# Substitutions in an antibody Fv against a DUF35 protein

The target was a DUF35 domain-containing protein from Pseudomonadota. Its site combined a helical face with neighbouring strands and loops, and the binder was an antibody Fv.

Target sequence: MTNTYDKPLPTIDEYSKGYWALARQHQLSVQVCRHCGHRHFPASPVCPSCLSDVQTWEPVSGRGTLVSWATFHRAYWNAFRDDLPYHVCLIQLDDGPIVVGNFGNGIPDNVKMGMPMKVQFEDVTPDVSLARFVPA

Starting Fv: VH: QVQLVQSGAEVKKPGASVKVSCKASGYTFTSFFIHWVRQAPGQGLEWMGYIVIYNGETKYNEKFKGKATMTSDTSASTAYMELSSLRSDDTAVYYCARHAKYGPEMEYWGQGTTVTVSS VL: DIVMTQSPSTLSASVGDRVTITCKASQSIEDFLAWYQQKPGKAPKLLISDATSLQSGVPSRFSGSGSGTEFTLTISSLQPDDFATYFCQQLLPTPYTFGQGTKLEIK

In silico complex, binder last:
């Protein structure tokens, strides 16, 4: 036992299992409503546009544009106390929605709105790979 | 009584194009995607892509980008697939299909349209 | 693209036999798998969704099992109407690839 992930893990459930299966293969994906075609993230049991419950996961390129970020100086979870300050980013995916994520190698020295970004996966358990965003 | 009725067989020369139609009935046309699947003679099935009828967006299998163009006419409840710059290896049966009400599986299929490309 | 590999490619069997057709995915697709039956000159017919869920109107002698990368279609007692070609299809990521098919022939 050389590395343990000590932060809260996401729950893998019936409506998100497709996302996590693709993430284990290092593919970022979004939900696509089979009724209206609305593309969205994060996982939802129903389409936020038309309320249909028939949705599928589709892989995306994992490339996008940095829209904004926020810095947190307080930990709301004990496991994050040593990571302060930590940053959350909003990424406009080339293939669809805006997603919320974290920087994979911390905040870039040259961070700015509009910079190109790409997904990089962190394998934290055999079942969970987490999407992070780094400069493209 | 969901039905997908496709246009008739086509014989074309290399370099021509063809537009296959798929007329839908028995359901709300704009509430479902239409998929296209091809089957070359004696071969298996190949997924070509889908069109989102609600908004006209398309997703293509990369193999068929530039070859196939999927469109629809919601007033006629009809989906179309156009194949351009036909070659002899485009000879196949082309199916349209609608996914199931509760999943992405292809529950309803058109009867198929045979496209033959010969000189 | 996820490669779906069916085995066997051709299967000869007699009425009353139990047969099993296998489909293997090149990566995990969870249970996002469908099975289809196709008779000559006809469109495919959906038999099984979500790897195991039998479609309405499909005889109960058909069953599906598996998850992840390996899946089976089983016909518990073959009937004359069951001689056809069978395809699996993965439905997790696009492109929604099919297996190459298994032709079930009368012995």
């Amino acid at each position: 036992m050389t590395n343990t992930y000590d932060k809260p893990l996401p729950t893998i459930d019936e409506y998100s299992k497709g996302y996590w299966a693709l993430a284990r293969q290092h593919q970022l994906s979004v939900q696509v409503c089979r009724h209206c075609g609305h593309r969205h993230f994060p996982a939802s049991p129903v389409c936020p546009s038309c309320l249909s419950d028939v949705q599928t996961w589709e892989p995306v390129s994992g490339r996008g544009t940095l829209v904004s970020w926020a810095t947190f100086h307080r930990a709301y979870w004990n496991a994050f106390r040593d990571d302060l300050p930590y940053h959350v980013c909003l990424i406009q995916l080339d293939d669809g929605p805006i997603v919320v994520g974290n920087f994979g190698n911390g905040i870039p020295d040259n961070v700015k709105m509009g910079m190109p970004m790409k997904v990089q996966f962190e394998d934290v358990t055999p079942d969970v790979s987490l999407a992070r965003f780094v400069p493209a | 009584q969901v039905q997908l009725v496709q246009s008739g067989a086509e014989v074309k020369k290399p370099g021509a194009s063809v537009k296959v139609s798929c007329k839908a009935s028995g359901y709300t046309f704009t509430s479902f995607f239409i998929h296209w699947v091809r089957q070359a003679p004696g071969q298996g099935l190949e997924w070509m892509g889908y069109i989102v009828i609600y908004n006209g967006e398309t997703k293509y299998n990369e193999k068929f980008k530039g070859k196939a163009t999927m469109t629809s006419d919601t007033s006629a409840s009809t989906a179309y697939m156009e194949l351009s710059s036909l070659r002899s290896d485009d000879t196949a049966v082309y199916y349209c299909a609608r996914h199931a009400k509760y999943g992405p599986e292809m529950e309803y299929w058109g009867q198929g349209t045979t496209v033959t490309v010969s000189s | 693209d996820i490669v779906m590999t069916q085995s066997p490619s051709t299967l000869s069997a007699s009425v009353g036999d139990r047969v099993t057709i296998t489909c293997k995915a090149s990566q995990s697709i969870e249970d996002f798998l469908a099975w289809y039956q196709q008779k000559p000159g006809k469109a495919p017919k959906l038999l099984i969704s979500d790897a195991t869920s039998l479609q309405s109107g499909v005889p109960s002698r058909f069953s599906g099992s598996g998850s992840g990368t390996e899946f089976t279609l089983t016909i518990s007692s073959l009937q004359p109407d069951d001689f056809a070609t069978y395809f699996c299809q993965q439905l997790l990521p696009t492109p929604y690839t099919f297996g190459q098919g298994t032709k079930l022939e009368i012995k």

All structures and binding effects described here were computed, not measured. Numbering runs sequentially along each chain and follows no antibody scheme. Each round was built on and compared with the best design so far, called the reference.

## Round 1: asparagine in place of heavy-chain Phe33, tyrosine in place of light-chain Phe32

Heavy-chain Phe33, in CDR-H1, lay against target Arg34 and Gly37, while light-chain Phe32, in CDR-L1, covered Lys17 and Gly18 on the target helix. Together, the substitutions were predicted to destabilize the complex greatly. No reliable pose emerged, and neither could be blamed individually from this round.

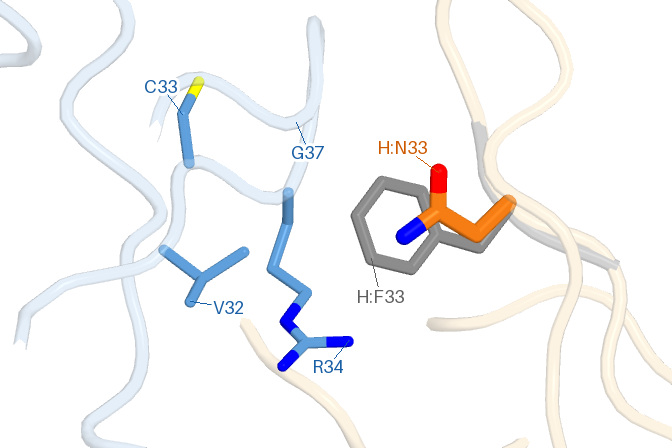
Asparagine in place of heavy-chain Phe33, overlaid on the reference pose near target Val32, Cys33, Arg34 and Gly37, with the old side chain gray, the new one orange and the target blue. These views use one predicted model apiece and draw its polar contacts as dashes; some don't hold up in repeat predictions, and the text doesn't count them.

## Round 2: alanine in place of light-chain Pro93

This CDR-L3 proline touched target Leu22 and Pro59. Alanine was predicted to stabilize the complex and was carried forward. It kept only the Pro59 contact, but neighbouring light-chain Leu92 now also reached target Ala21. Removing the proline ring may have let the loop settle better against the helix.

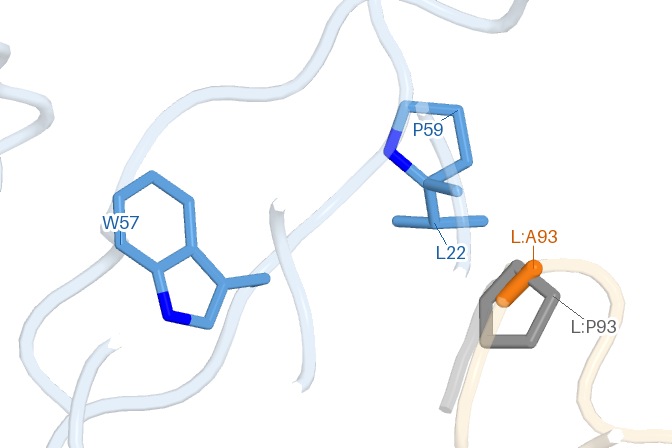
Alanine in place of light-chain Pro93, with target Leu22, Trp57 and Pro59.

## Round 3: leucine in place of heavy-chain His99

His99, in CDR-H3, rested against target Arg34 and hydrogen-bonded to its backbone. With leucine, the predicted destabilization was large. The Fv could not be placed with confidence, possibly because a hydrocarbon side chain offered Arg34 no polar partner.

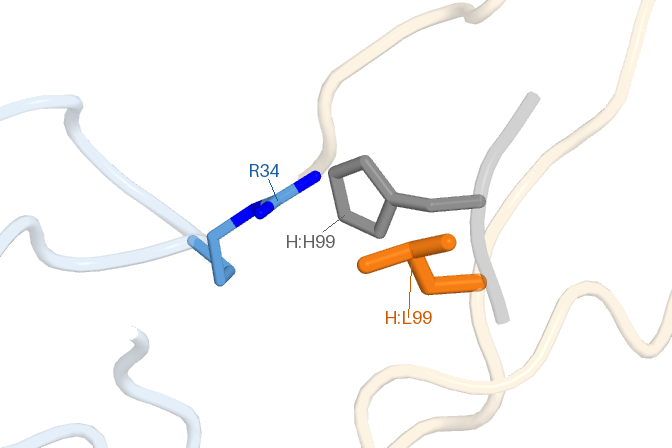
Leucine in place of heavy-chain His99, beside target Arg34.

## Round 4: alanine in place of heavy-chain His99

The same histidine, still paired with target Arg34, was cut back to a methyl group. This too was predicted to destabilize the complex severely, leaving no dependable pose. That suggested leucine's problem had been lost polar chemistry more than awkward bulk.

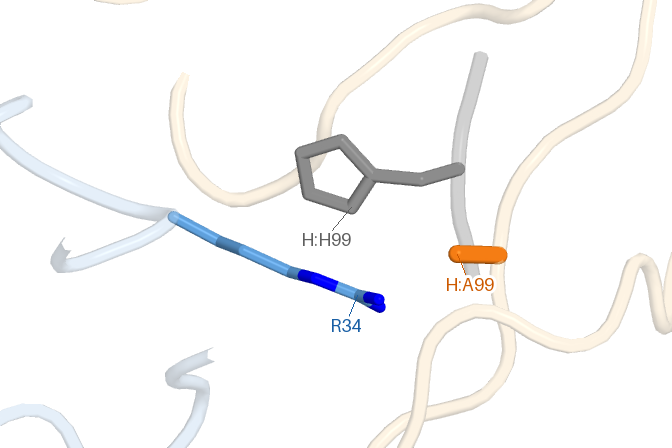
Alanine in place of heavy-chain His99, beside target Arg34.

## Round 5: glutamate in place of heavy-chain Phe33

An acid replaced the ring lying over target Arg34 and Gly37. The modelled complex was strongly destabilized, and its geometry was uncertain. Any attraction to the arginine apparently could not make up for losing a flat, nonpolar surface.

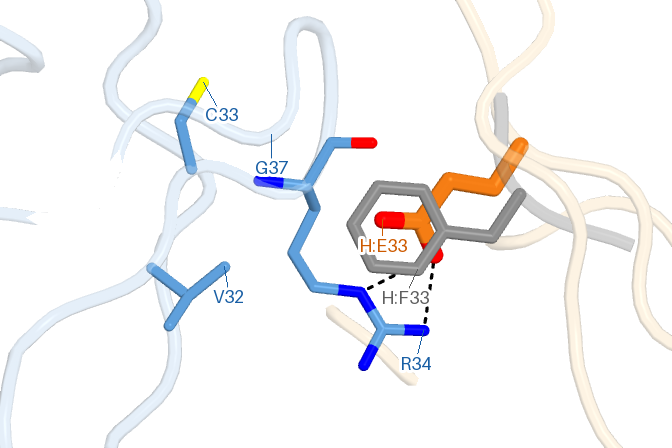
Glutamate in place of heavy-chain Phe33, with target Val32, Cys33, Arg34 and Gly37.

## Round 6: phenylalanine in place of light-chain Ala93

The alanine from round 2 contacted target Pro59. Phenylalanine was predicted to destabilize the complex sharply, so alanine stayed. There was no trustworthy pose to inspect, but the space beside target Leu22 and Pro59 was probably too tight for an aromatic ring.

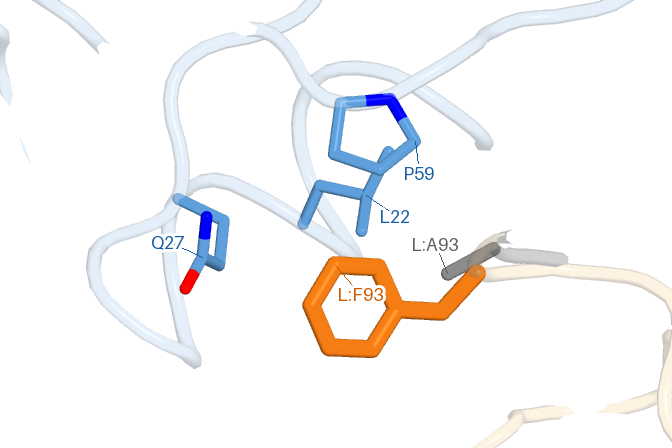
Phenylalanine in place of light-chain Ala93, with target Leu22, Gln27 and Pro59.

## Round 7: arginine in place of heavy-chain Tyr102

This CDR-H3 tyrosine only grazed target Val54. Arginine was predicted to stabilize the complex, and the variant became the reference. The new side chain lay against Val54 and formed a salt bridge with target Asp53. Its reach and positive charge likely engaged a loop carboxylate that tyrosine had left unused.

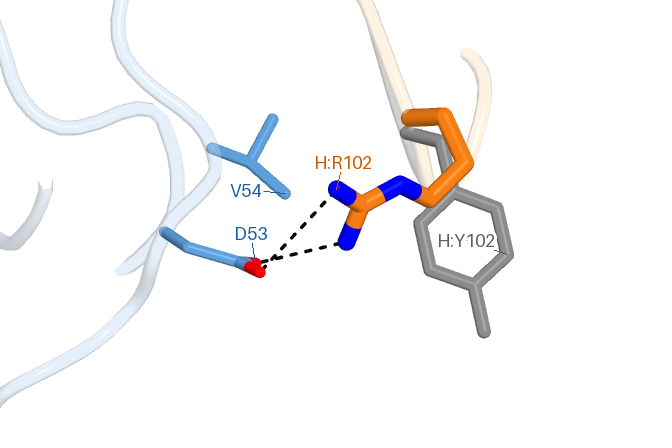
Arginine in place of heavy-chain Tyr102, with target Asp53 and Val54.

## Round 8: asparagine in place of heavy-chain Phe33

Asparagine, this time alone, replaced the ring contacting target Arg34 and Gly37. A large destabilization was predicted, with no well-defined binding mode. The substitution was thus damaging without round 1's light-chain change, presumably because a short amide covered too little surface.

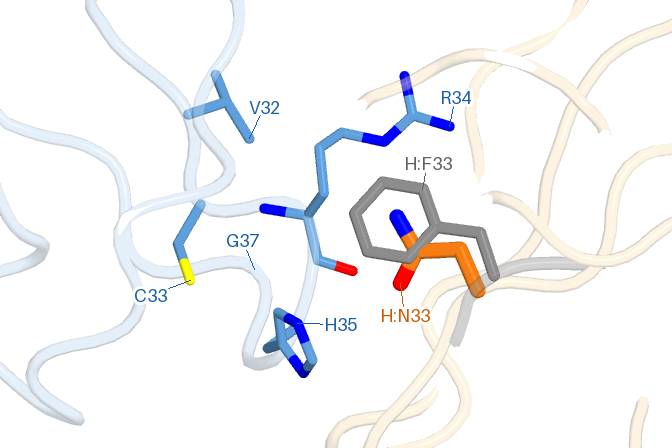
Asparagine in place of heavy-chain Phe33, with target Val32, Cys33, Arg34, His35 and Gly37.

## Round 9: leucine in place of light-chain Phe32, isoleucine in place of light-chain Leu92

Both original residues sat on the target helix, Phe32 over Lys17 and Gly18, and Leu92 over Gly18, Ala21 and Leu22. The pair was predicted to destabilize the complex greatly, and the pose was unresolved. Since both positions stayed hydrophobic, shape seemed to matter, although their effects could not be separated.

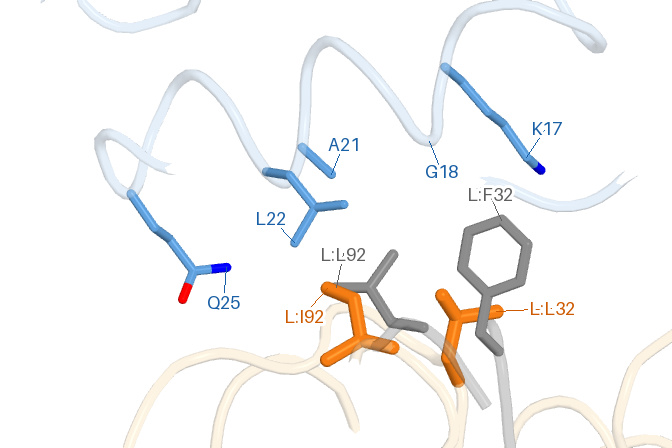
Leucine in place of light-chain Phe32 and isoleucine in place of light-chain Leu92, with target Lys17, Gly18, Ala21, Leu22 and Gln25.

## Round 10: isoleucine in place of heavy-chain Lys59, leucine in place of light-chain Phe32

Lys59, in CDR-H2, brushed target Glu58 and Pro59, while Phe32 covered target Lys17 and Gly18. The computed result was severe destabilization, without a credible pose. Sharing the leucine substitution with round 9 cast suspicion on the loss of Phe32, but that change was never tested alone.

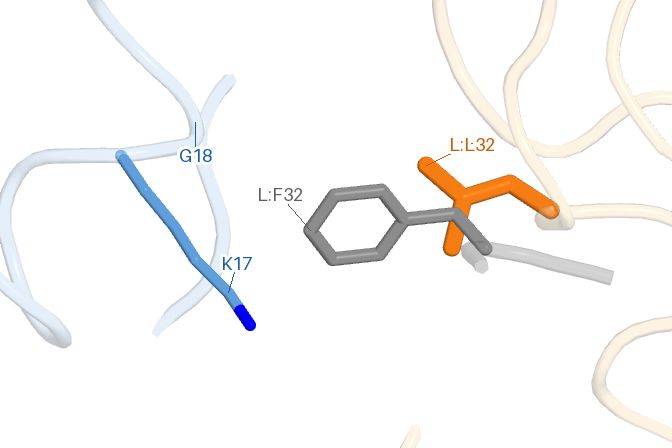
Leucine in place of light-chain Phe32, with target Lys17 and Gly18.

## Round 11: phenylalanine in place of light-chain Leu92

Leu92 nestled against target Gly18, Ala21 and Leu22. Phenylalanine was predicted to destabilize the complex heavily. Its contacts could not be established, though a larger, rigid ring may have held the loop away from the helix.

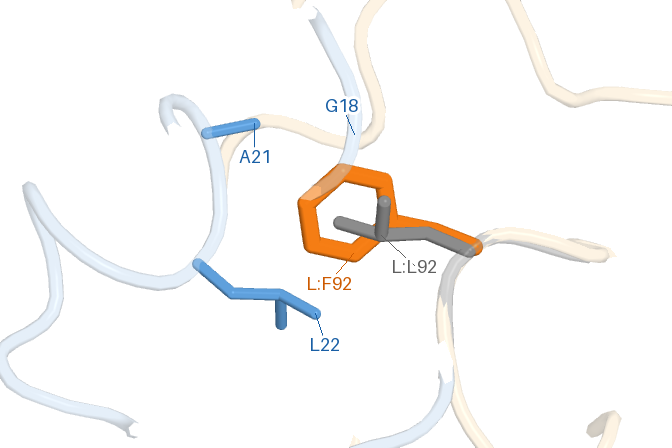
Phenylalanine in place of light-chain Leu92, overlaid on the reference pose near target Gly18, Ala21 and Leu22.

## Round 12: arginine in place of light-chain Tyr96

This CDR-L3 tyrosine made only glancing contact with target Arg34, Thr56 and Glu58. Arginine strongly destabilized the predicted complex, and no convincing arrangement was found. Repulsion from Arg34 may have outweighed any attraction to Glu58.

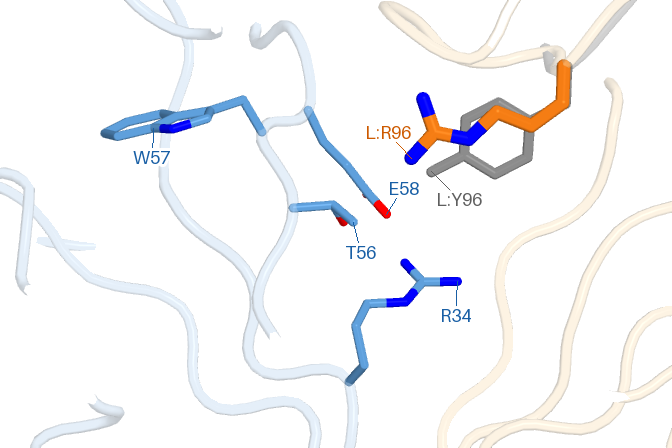
Arginine in place of light-chain Tyr96, with target Arg34, Thr56, Trp57 and Glu58.

## Round 13: lysine in place of heavy-chain Pro104

Pro104, in CDR-H3, leaned on target Thr56. Lysine was predicted to destabilize the complex greatly. It kept that contact and added a hydrogen bond to the backbone of target Trp57, with further gains elsewhere. However, heavy-chain His99 lost its hydrogen bond to target Arg34, and light-chain Leu92 left target Gly18. Proline may have maintained a loop shape worth more than the added contacts.

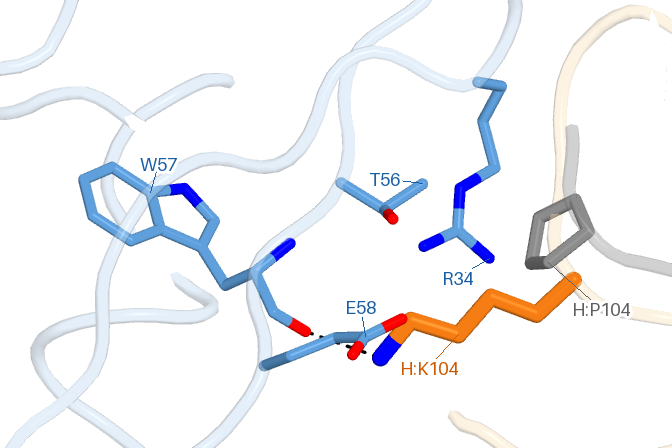
Lysine in place of heavy-chain Pro104, with target Arg34, Thr56, Trp57 and Glu58.

## Round 14: aspartates in place of heavy-chain His99 and Lys101

In the reference, His99 hydrogen-bonded to the backbone of target Arg34, and Lys101 skimmed target Val54. The double substitution was predicted to stabilize the complex, and both aspartates were carried forward.

Asp99 formed a salt bridge with Arg34, while Asp101 scarcely reached target His35 and Val54. Light-chain Tyr96 gained a hydrogen bond to Arg34, and light-chain Thr94 lost contact with target Glu58. The salt bridge was a plausible explanation, consistent with the poor showing of nonpolar residues at position 99, but neither aspartate was tested separately.

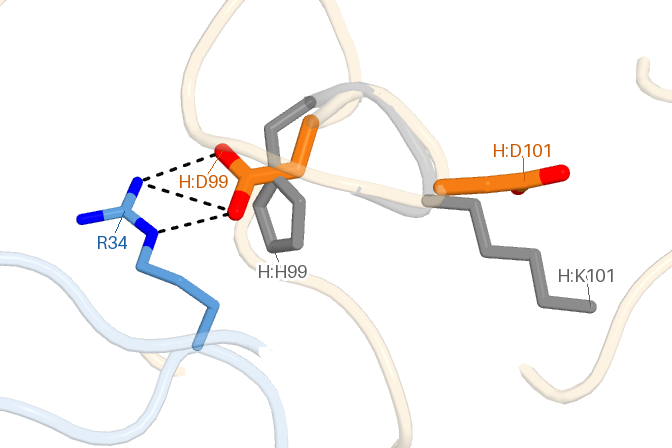
Aspartates in place of heavy-chain His99 and Lys101, with target Arg34.

## Round 15: aspartate in place of heavy-chain Tyr50, serine in place of light-chain Gln27

Tyr50, in CDR-H2, touched and hydrogen-bonded to target Glu58, and Gln27, in CDR-L1, met target Gln25. Predicted stability was essentially unchanged, so the reference stood. Asp50 made a salt bridge with target Arg34, while Ser27 and the backbone of light-chain Ser28 hydrogen-bonded to Gln25. These gains may have been cancelled by losing the Glu58 contacts and the bond from light-chain Tyr96 to Arg34.

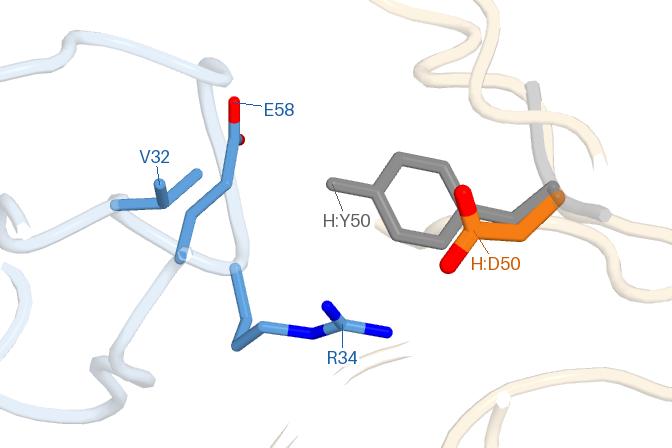
Aspartate in place of heavy-chain Tyr50, with target Val32, Arg34 and Glu58.

## Round 16: asparagine in place of heavy-chain Phe33

In the current reference, Phe33 covered target Val32 as well as Arg34 and Gly37. Asparagine was again predicted to destabilize the complex severely. It hydrogen-bonded to the Arg34 backbone, but heavy-chain Tyr50 and Val52 lost their packing against target Glu58 and Gly37, respectively, and light-chain Tyr96 lost its bond to Arg34. The ring therefore seemed to support its neighbours' contacts too.

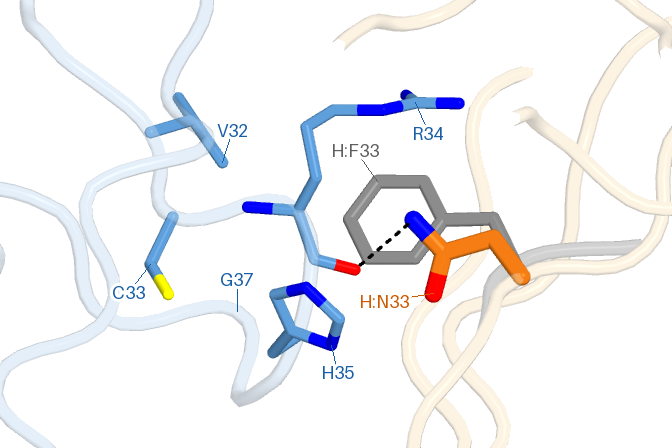
Asparagine in place of heavy-chain Phe33, near target Val32, Cys33, Arg34, His35 and Gly37.

## The resulting Fv

The best design came from round 14 and was predicted to form a far more stable complex than the starting Fv. It carried alanine in place of light-chain Pro93, arginine in place of heavy-chain Tyr102, and aspartates in place of heavy-chain His99 and Lys101. Its interface was modelled with confidence.

Final Fv: VH: QVQLVQSGAEVKKPGASVKVSCKASGYTFTSFFIHWVRQAPGQGLEWMGYIVIYNGETKYNEKFKGKATMTSDTSASTAYMELSSLRSDDTAVYYCARDADRGPEMEYWGQGTTVTVSS VL: DIVMTQSPSTLSASVGDRVTITCKASQSIEDFLAWYQQKPGKAPKLLISDATSLQSGVPSRFSGSGSGTEFTLTISSLQPDDFATYFCQQLLATPYTFGQGTKLEIK

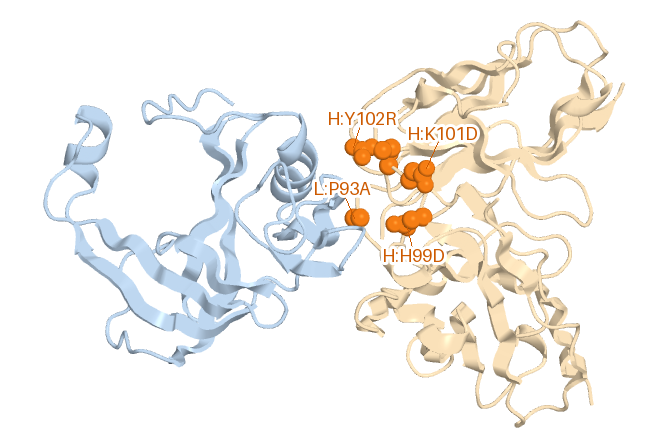
The whole final complex, with the target pale blue, the binder pale orange and side chains that differ from the start as orange spheres.

## What this target wanted from a binder

Around target Arg34, the predictions favored an aromatic ring at heavy-chain 33, tyrosine at light-chain 96 and a polar partner at heavy-chain 99, best as aspartate alongside heavy-chain Asp101. Nearby, they favored arginine at heavy-chain 102 facing target Asp53, and proline at heavy-chain 104 against target Thr56.

Along the target helix, they favored keeping light-chain Leu92 and probably Phe32, with a small residue at light-chain 93 beside target Pro59.

They disfavored polar replacements for heavy-chain Phe33, nonpolar residues at heavy-chain 99, phenylalanine at light-chain 92 or 93, and positive side chains at light-chain 96 or heavy-chain 104. An extra hydrogen bond did not improve predicted stability when it came at the cost of the surrounding fit.